# Varying a minibinder against a bacterial YhcG N-terminal domain-containing protein

The target is a bacterial YhcG N-terminal domain-containing protein.

Target sequence: MDNEALLLPTDYGQWLADIKGRVLAARQKAALAANTELIALYWHIGRDILERQAVQGWGSKVIDRLGRDLREAFPEMKGFSRANLLYMRAFAEAWSDFEIVQQLVGQLPWGHNVLLFTRVKD

Starting binder: MTILEILIKEFQSVVFTFAFLIANDFELSKDPEIVKKGEKAADKLLKRSKELKEEMEEEVKKQQ

Co-folded model of the target and the binder:
């Protein structure tokens, strides 16, 4: 018999199980939130590139400069290569309505999703 | 699970994996085989996300 178990309150085991459950749930929620924030960031960068190339005539060299400036500003972050910026652009082009993306990745409750696709006139 | 729910879960997996590849900047690897595999994976994931969009839209239309 473990002497530490004899010194514990009667309900310690249940309390510990509840705490462990809350820790696991918080870890999952934090991981999901981090993934969805990265998706949102990449979408917005891609959307901005797409719109500025269409409206303001941004060329390929501006995309190269953007990648260098982002890497200089955020040296601990990865993902700002030229190719990845172009993937962000392709993602935003394929998914032009960000609210739909947010709903699908779980940032909006499913109870509010019923007609997001049907509101989009092709 | 409904067909729409299955498609949405596949979309989540596809997009999270796509974001993971971008976040690891696979094209800066010094191993050209890793770069080639990463590009193939990113291309496939983006293509699949677009296919899933069409499948989900079609599934929603069946409910109208």

Every structure and binding effect described here is a computed prediction, and none is measured.

## Variant 1

Swapping in I22Y, D25E, S49N and Q64Y is expected to weaken binding sharply. In the starting binder, I22 rests against target Y42 and N84, loop residue D25 hydrogen-bonds to target G79, S81 and N84, and S49 bonds to target W95. Larger side chains may not fit these sites, but the variant has no reliable placement to check. The starting design remains the incumbent, the best so far.

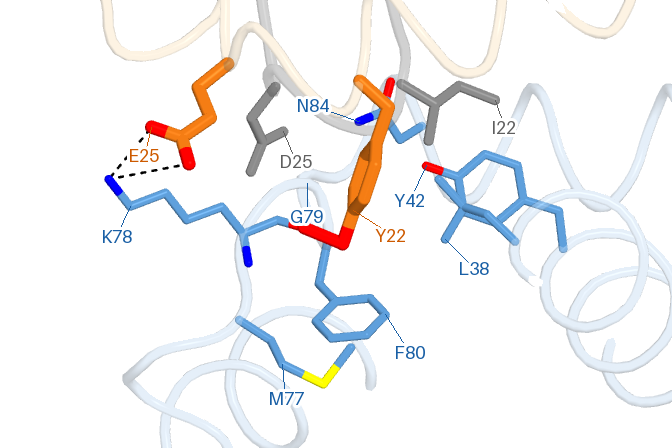
I22Y and D25E near target Y42, G79 and N84, with old side chains gray, new ones orange and target residues blue. Only one of the repeated predictions is pictured each time, with dashes for its possible hydrogen bonds; some don't hold up in repeat predictions, and the text doesn't count them.

## Variant 2

The modeled complex suggests that I8V, F11I and Q64M loosen binding relative to the incumbent. On the binder's first helix, I8 contacts target L104 and W110, while F11 contacts target W95 and L104. Both swaps remove hydrophobic bulk, which may leave this patch underfilled, though the new arrangement is uncertain. None is kept.

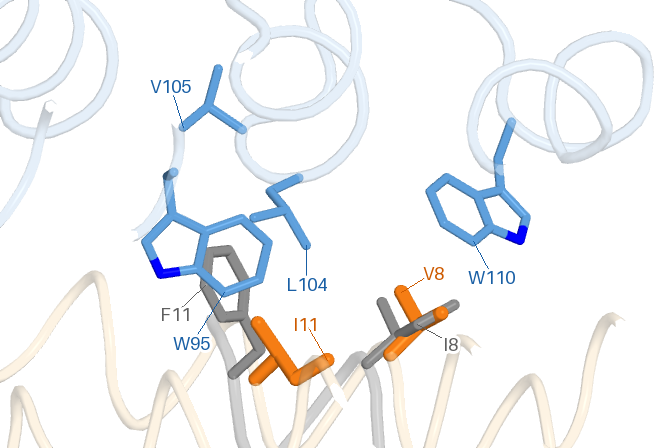
F11I and I8V beside target W95, L104 and W110.

## Variant 3

The predicted outcome of F16M, D25Y, E39V and L46W is a large loss of binding. Binder F16 normally covers target L32, N35, I39 and V105, and L46 lies against target A90 and F91. Tryptophan could crowd the latter site, while tyrosine removes the carboxylate of binder D25. With no dependable pose, these causes cannot be separated, and the incumbent stays.

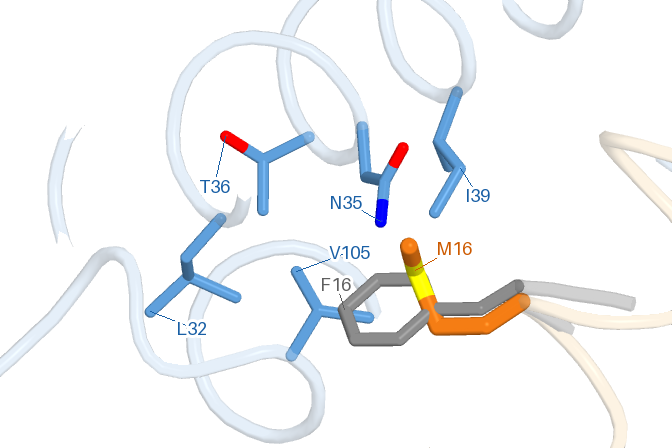
F16M, laid onto the earlier design's pose, near target L32, N35, I39 and V105.

## Variant 4

From what the model says, F11I, I22F, D25N and K61I likely diminish binding greatly, and no trustworthy complex emerges. Binder K61 has no lasting contact, so suspicion falls on the other swaps. Asparagine keeps the shape of binder D25 but loses its charge and trades an acceptor oxygen for a donor group. All are discarded.

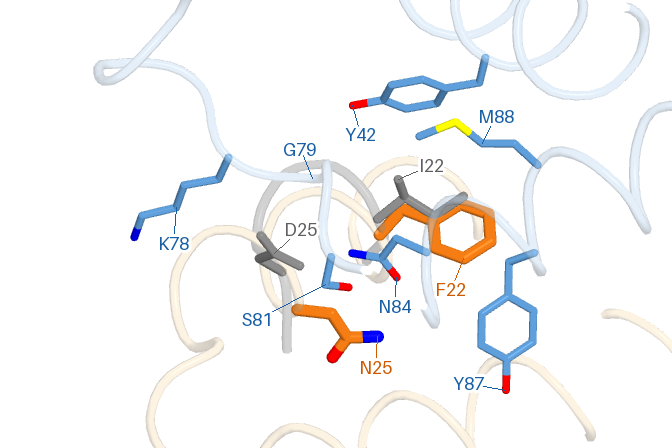
I22F and D25N, laid onto the earlier design's pose, near target Y42, G79, S81 and N84.

## Variant 5

Together, A19T, A42M and M56L are expected to improve binding substantially. Binder A19 reaches only target Y42, whereas T19 also meets target N35, L38 and I39. Threonine's small branched side chain plausibly fills space that alanine leaves empty.

Binder M42 still contacts target Y87, and L56 still contacts target L104 and F117. Elsewhere, binder I22 gains target G79, I8 loses target L104, and F16 loses target I39 and V105. T19 is the most visible explanation, but its effect is not isolated. This variant becomes the incumbent.

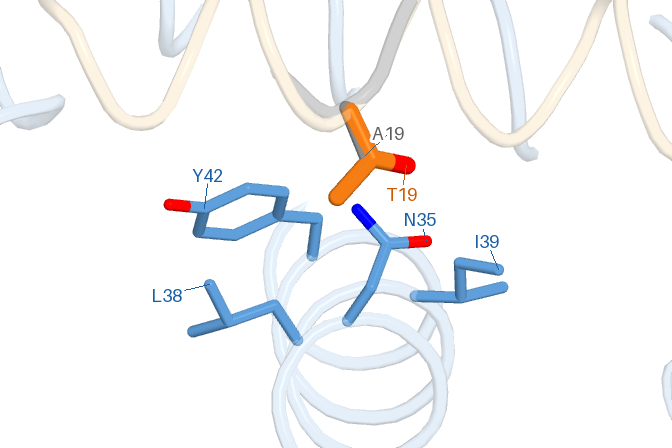
A19T among target N35, L38, I39 and Y42.

## Variant 6

In the modeled complex, I6K, N24Q, E27F and G38A tighten binding. In the binder's loop, E27 touches target S81 and A83, while its replacement F27 lies against target A83, N84 and Y87. A ring offers that tyrosine a broad nonpolar surface. Binder K6 and A38 make no lasting contact, although alanine generally favors a helix more than glycine does, and Q24 only grazes target K78.

The binder also shifts: D25 gains a bond to the backbone of target S81, L28 reaches that serine, and I8 trades target W110 for L104. Binder L56 and E57 leave target F117. Credit belongs to the whole set, which carries forward in the new incumbent.

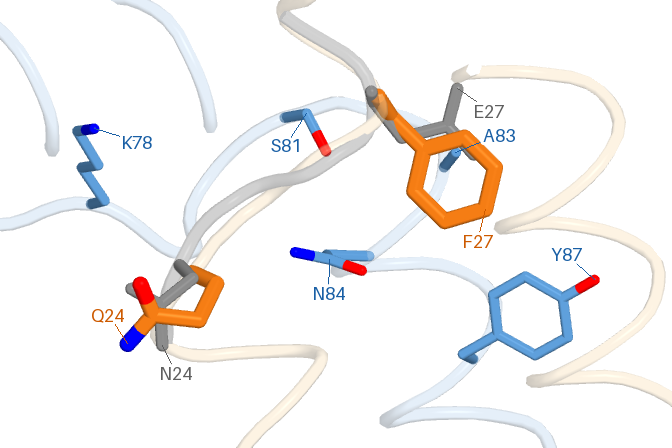
E27F and N24Q near target K78, A83, N84 and Y87.

## Variant 7

The computed outcome of L4Y, F11Y, F18Y and F27V is a steep loss of binding. Binder Y4 gains a hydrogen bond to target Q107, and Y18 gains one to the backbone of target Y87. However, binder Y11 loses target V101 and V105, V27 only brushes the surface F27 covers, and D25 loses its bonds to the backbone of target F80 and S81. The new bonds apparently cannot repay these losses, so the incumbent holds.

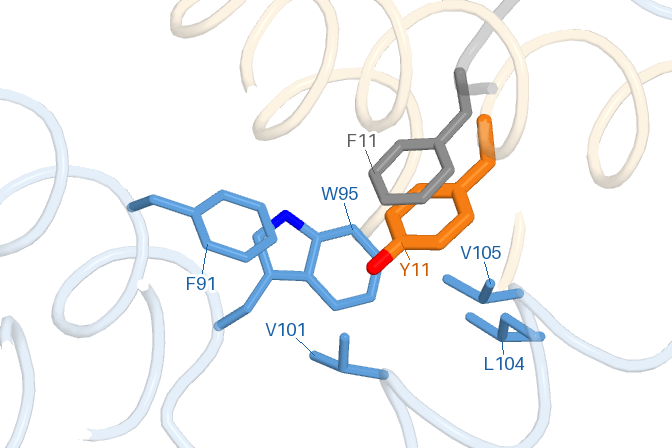
F11Y near target W95, V101, L104 and V105.

## Variant 8

According to the model, F27V, L46N, K50L and K53E likely cut binding severely. The swaps remove the binder's loop ring and put a polar amide where L46 meets target A90 and F91. They also reverse the charge of binder K53, which bonds to the backbone of target A94 and rests on target W95. Any of these could matter, since the variant cannot be placed reliably. It is dropped.

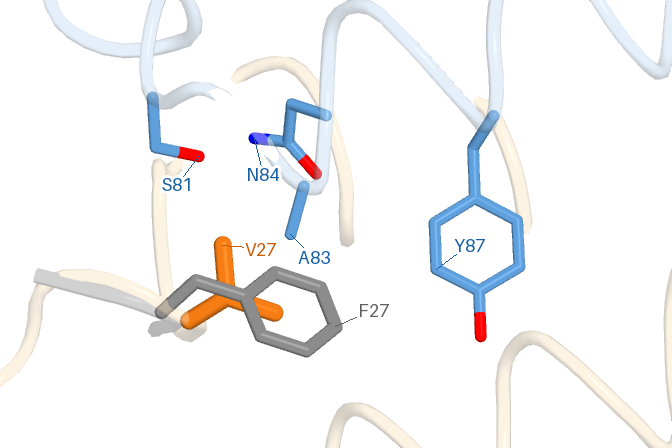
F27V, laid onto the earlier design's pose, near target A83, N84 and Y87.

## Variant 9

Introducing F11V, Q24L and E39P is expected to weaken binding greatly. Valine is probably too short to span target W95, V101, L104 and V105 as binder F11 does. Proline may also distort the second helix where the backbone of binder E39 bonds to target Y87. No credible pose is available to test either idea, and the incumbent is unchanged.

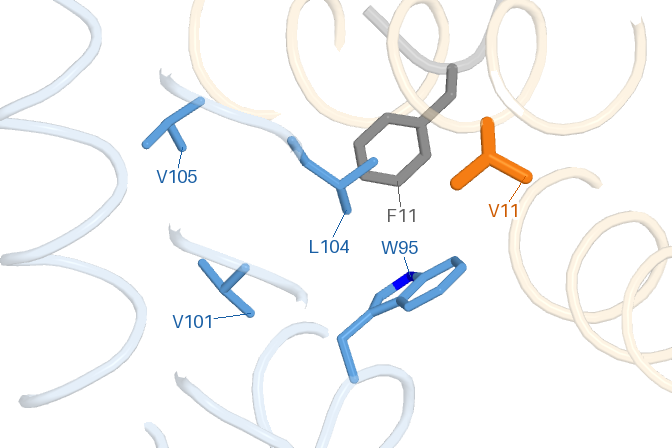
F11V beside target W95, V101, L104 and V105.

## Variant 10

The modeling suggests that I8A, I22N and A23I loosen binding drastically, leaving the binder's position uncertain. Alanine shortens binder I8's reach toward target L104, and asparagine makes binder I22 polar where it meets target Y42, N84 and M88. Binder A23 only just touches target L38, Y42, K78 and G79, but may lack room to grow. None carries forward.

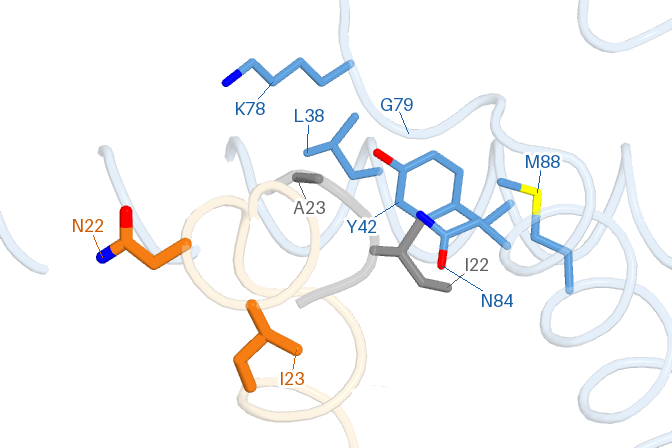
I22N and A23I, laid onto the earlier design's pose, near target L38, Y42, N84 and M88.

## Variant 11

The predicted outcome of Q12E, V15L and F27W is a loss of binding. Binder Q12 bonds to the backbone of target L104 and contacts target V105, L108 and W110. E12 merely skims that valine, perhaps because a carboxylate cannot donate to a backbone carbonyl.

Binder L15 keeps target I39 and F91, and W27 bonds to target N84. The pose shifts, however, separating binder L28 from target S81 and binder L46 from target F91. The incumbent stands.

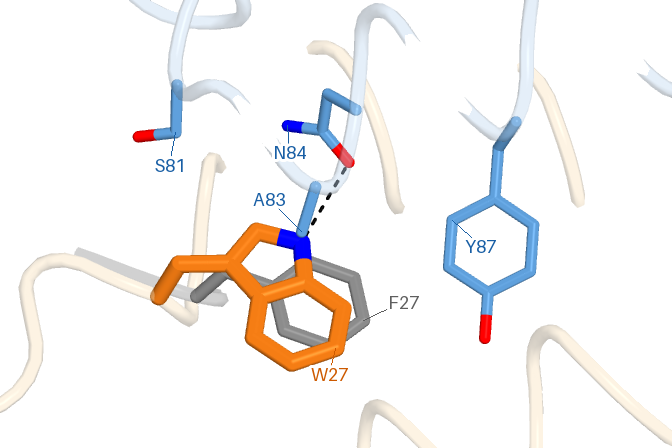
F27W against target S81, A83, N84 and Y87.

## Variant 12

By the model's account, F18L, D25N, L28I and K53L likely diminish binding heavily. The incumbent's D25 bonds to the backbone of target G79, F80 and S81 and to the side chains of S81 and N84, a network that plausibly needs a carboxylate. Binder F18 also gives up its ring against target Y87 and F91. No convincing complex forms to distinguish these causes, and the swaps are set aside.

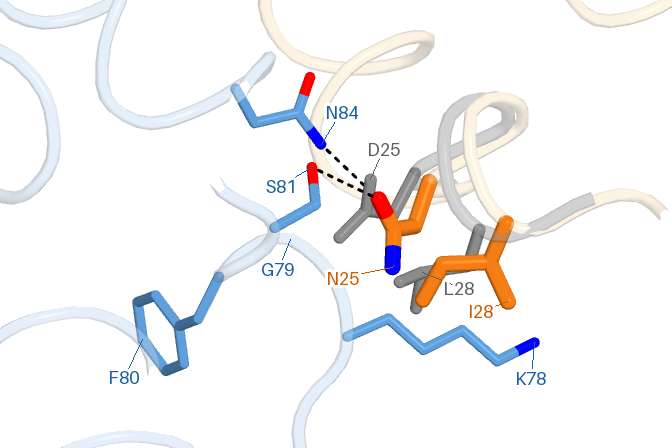
D25N and L28I near target G79, F80, S81 and N84.

## Variant 13

Combining F11M, I22S, D25T and D43I is expected to weaken binding severely. Besides altering binder F11, I22 and D25 again, this removes the carboxylate with which binder D43 bonds to target Y87. Packing and polar contacts probably both suffer, although the pose is unresolved. The incumbent remains.

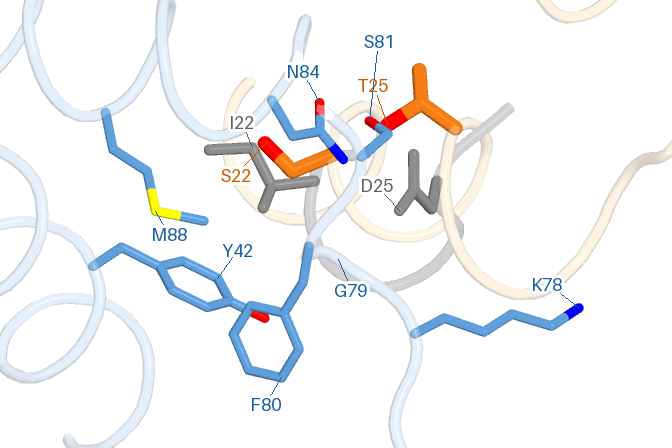
D25T and I22S, laid onto the earlier design's pose, near target Y42, G79, S81 and N84.

## Variant 14

The modeled complex indicates that E39W, L46V and K53L loosen binding considerably. Binder W39 lies against target A83 and Y87, but the backbone bond to that tyrosine is gone. The shorter binder V46 touches target Y87 instead of A90 and F91. Binder L53 stays on target W95 but lacks lysine's bond to target A94. The added aromatic surface seems not to compensate, and nothing is kept.

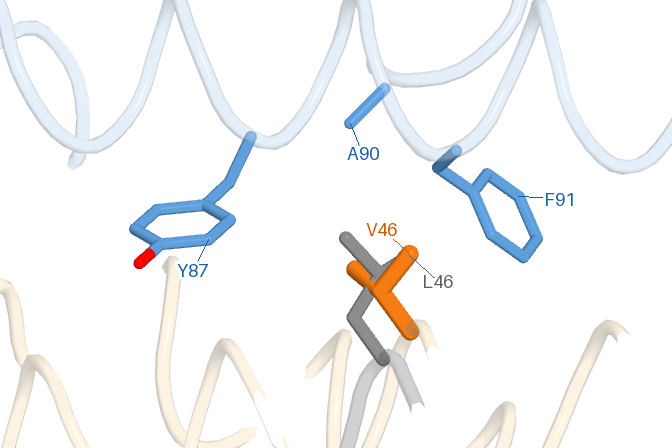
L46V near target Y87, A90 and F91.

## Variant 15

The computed outcome of Q12R, T19V and F27L is weaker binding. Binder R12 touches target L104 and V105 but loses glutamine's hydrogen bond and its contacts with target L108 and W110. Binder V19 loses target N35, hinting that threonine's hydroxyl suits this polar neighbor, and binder L27 loses target N84. The pose also shifts, drawing binder L46 off target F91. The incumbent is retained.

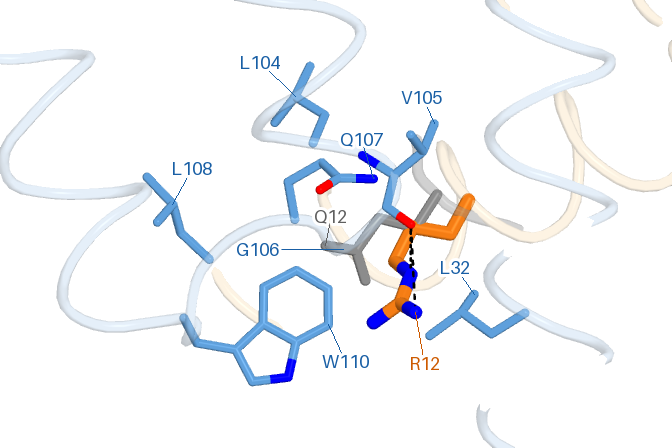
Q12R near target L104, V105, L108 and W110.

## Variant 16

From what the model says, V15I, E39K, M42Q and Q63F likely have no real effect on binding. Binder I15 still meets target I39 and F91, and Q42 still meets target Y87. Binder K39 preserves the bond to that tyrosine, as befits a backbone interaction, while F63 stays off the interface. Binder L46 loses target F91, evidently at little net cost. With no gain, the incumbent stays.

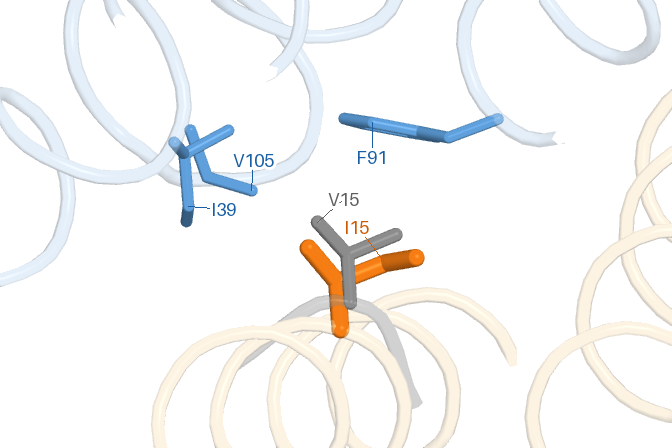
V15I beside target I39, F91 and V105.

## Variant 17

Swapping in E5L, L56V and E57D is expected to weaken binding sharply. Binder L5 gains contact with target W110, V56 moves from target L104 to F117, and D57 grazes that phenylalanine. Binder K53 loses its bond to target A94. Valine and aspartate are poorer helix formers and may unsettle the second helix, but the contacts alone hardly explain so large a drop. The swaps are rejected.

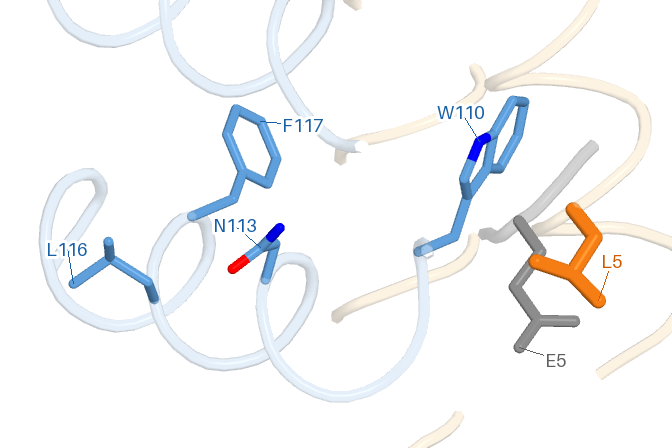
E5L near target W110, N113, L116 and F117.

## The final design

The best design is variant 6, which carries A19T, A42M and M56L along with I6K, N24Q, E27F and G38A. It is predicted to bind far better than the start, with a confidently modeled interface.

Final binder: MTILEKLIKEFQSVVFTFTFLIAQDFFLSKDPEIVKKAEKAMDKLLKRSKELKEELEEEVKKQQ

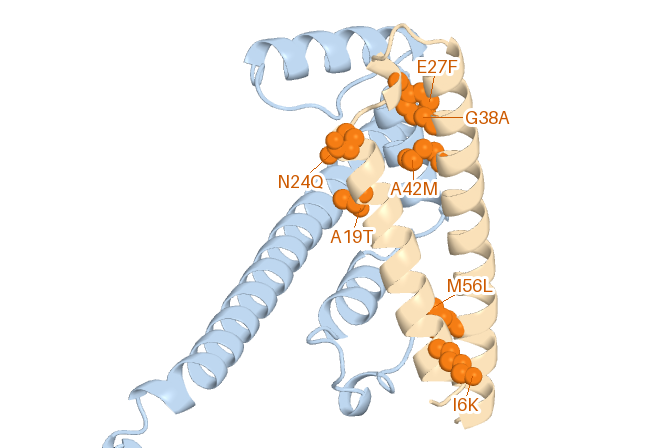
The whole final complex, with the target pale blue, the binder pale orange and side chains that differ from the start as orange spheres.

## What this target wants

The predictions favor a hydrophobic helical face secured by well-placed hydrogen bonds, although grouped swaps make each position's role an inference.

On the binder's first helix, they favor F11 against target W95 and L104, Q12 bonding to the backbone of target L104, and F18 against target Y87 and F91. Binder I8 and F16 extend this surface. Small, branched T19 suits the site formed by target N35, L38, I39 and Y42, with aliphatic I22 nearby.

In the loop, they favor binder D25 against target G79, F80, S81 and N84, and binder F27 against target Y87. On the second helix, they favor D43 bonding to target Y87, L46 against target A90 and F91, and K53 and L56 at the patch formed by target A94, W95 and L104.

Binder positions 15, 39, 42 and 63 tolerate some change. The predictions argue against replacing binder F11, I22, D25 or L46, since every variant that does so fares worse, and against proline within a helix. They also disfavor giving up central contacts for new ones at the edge of the interface.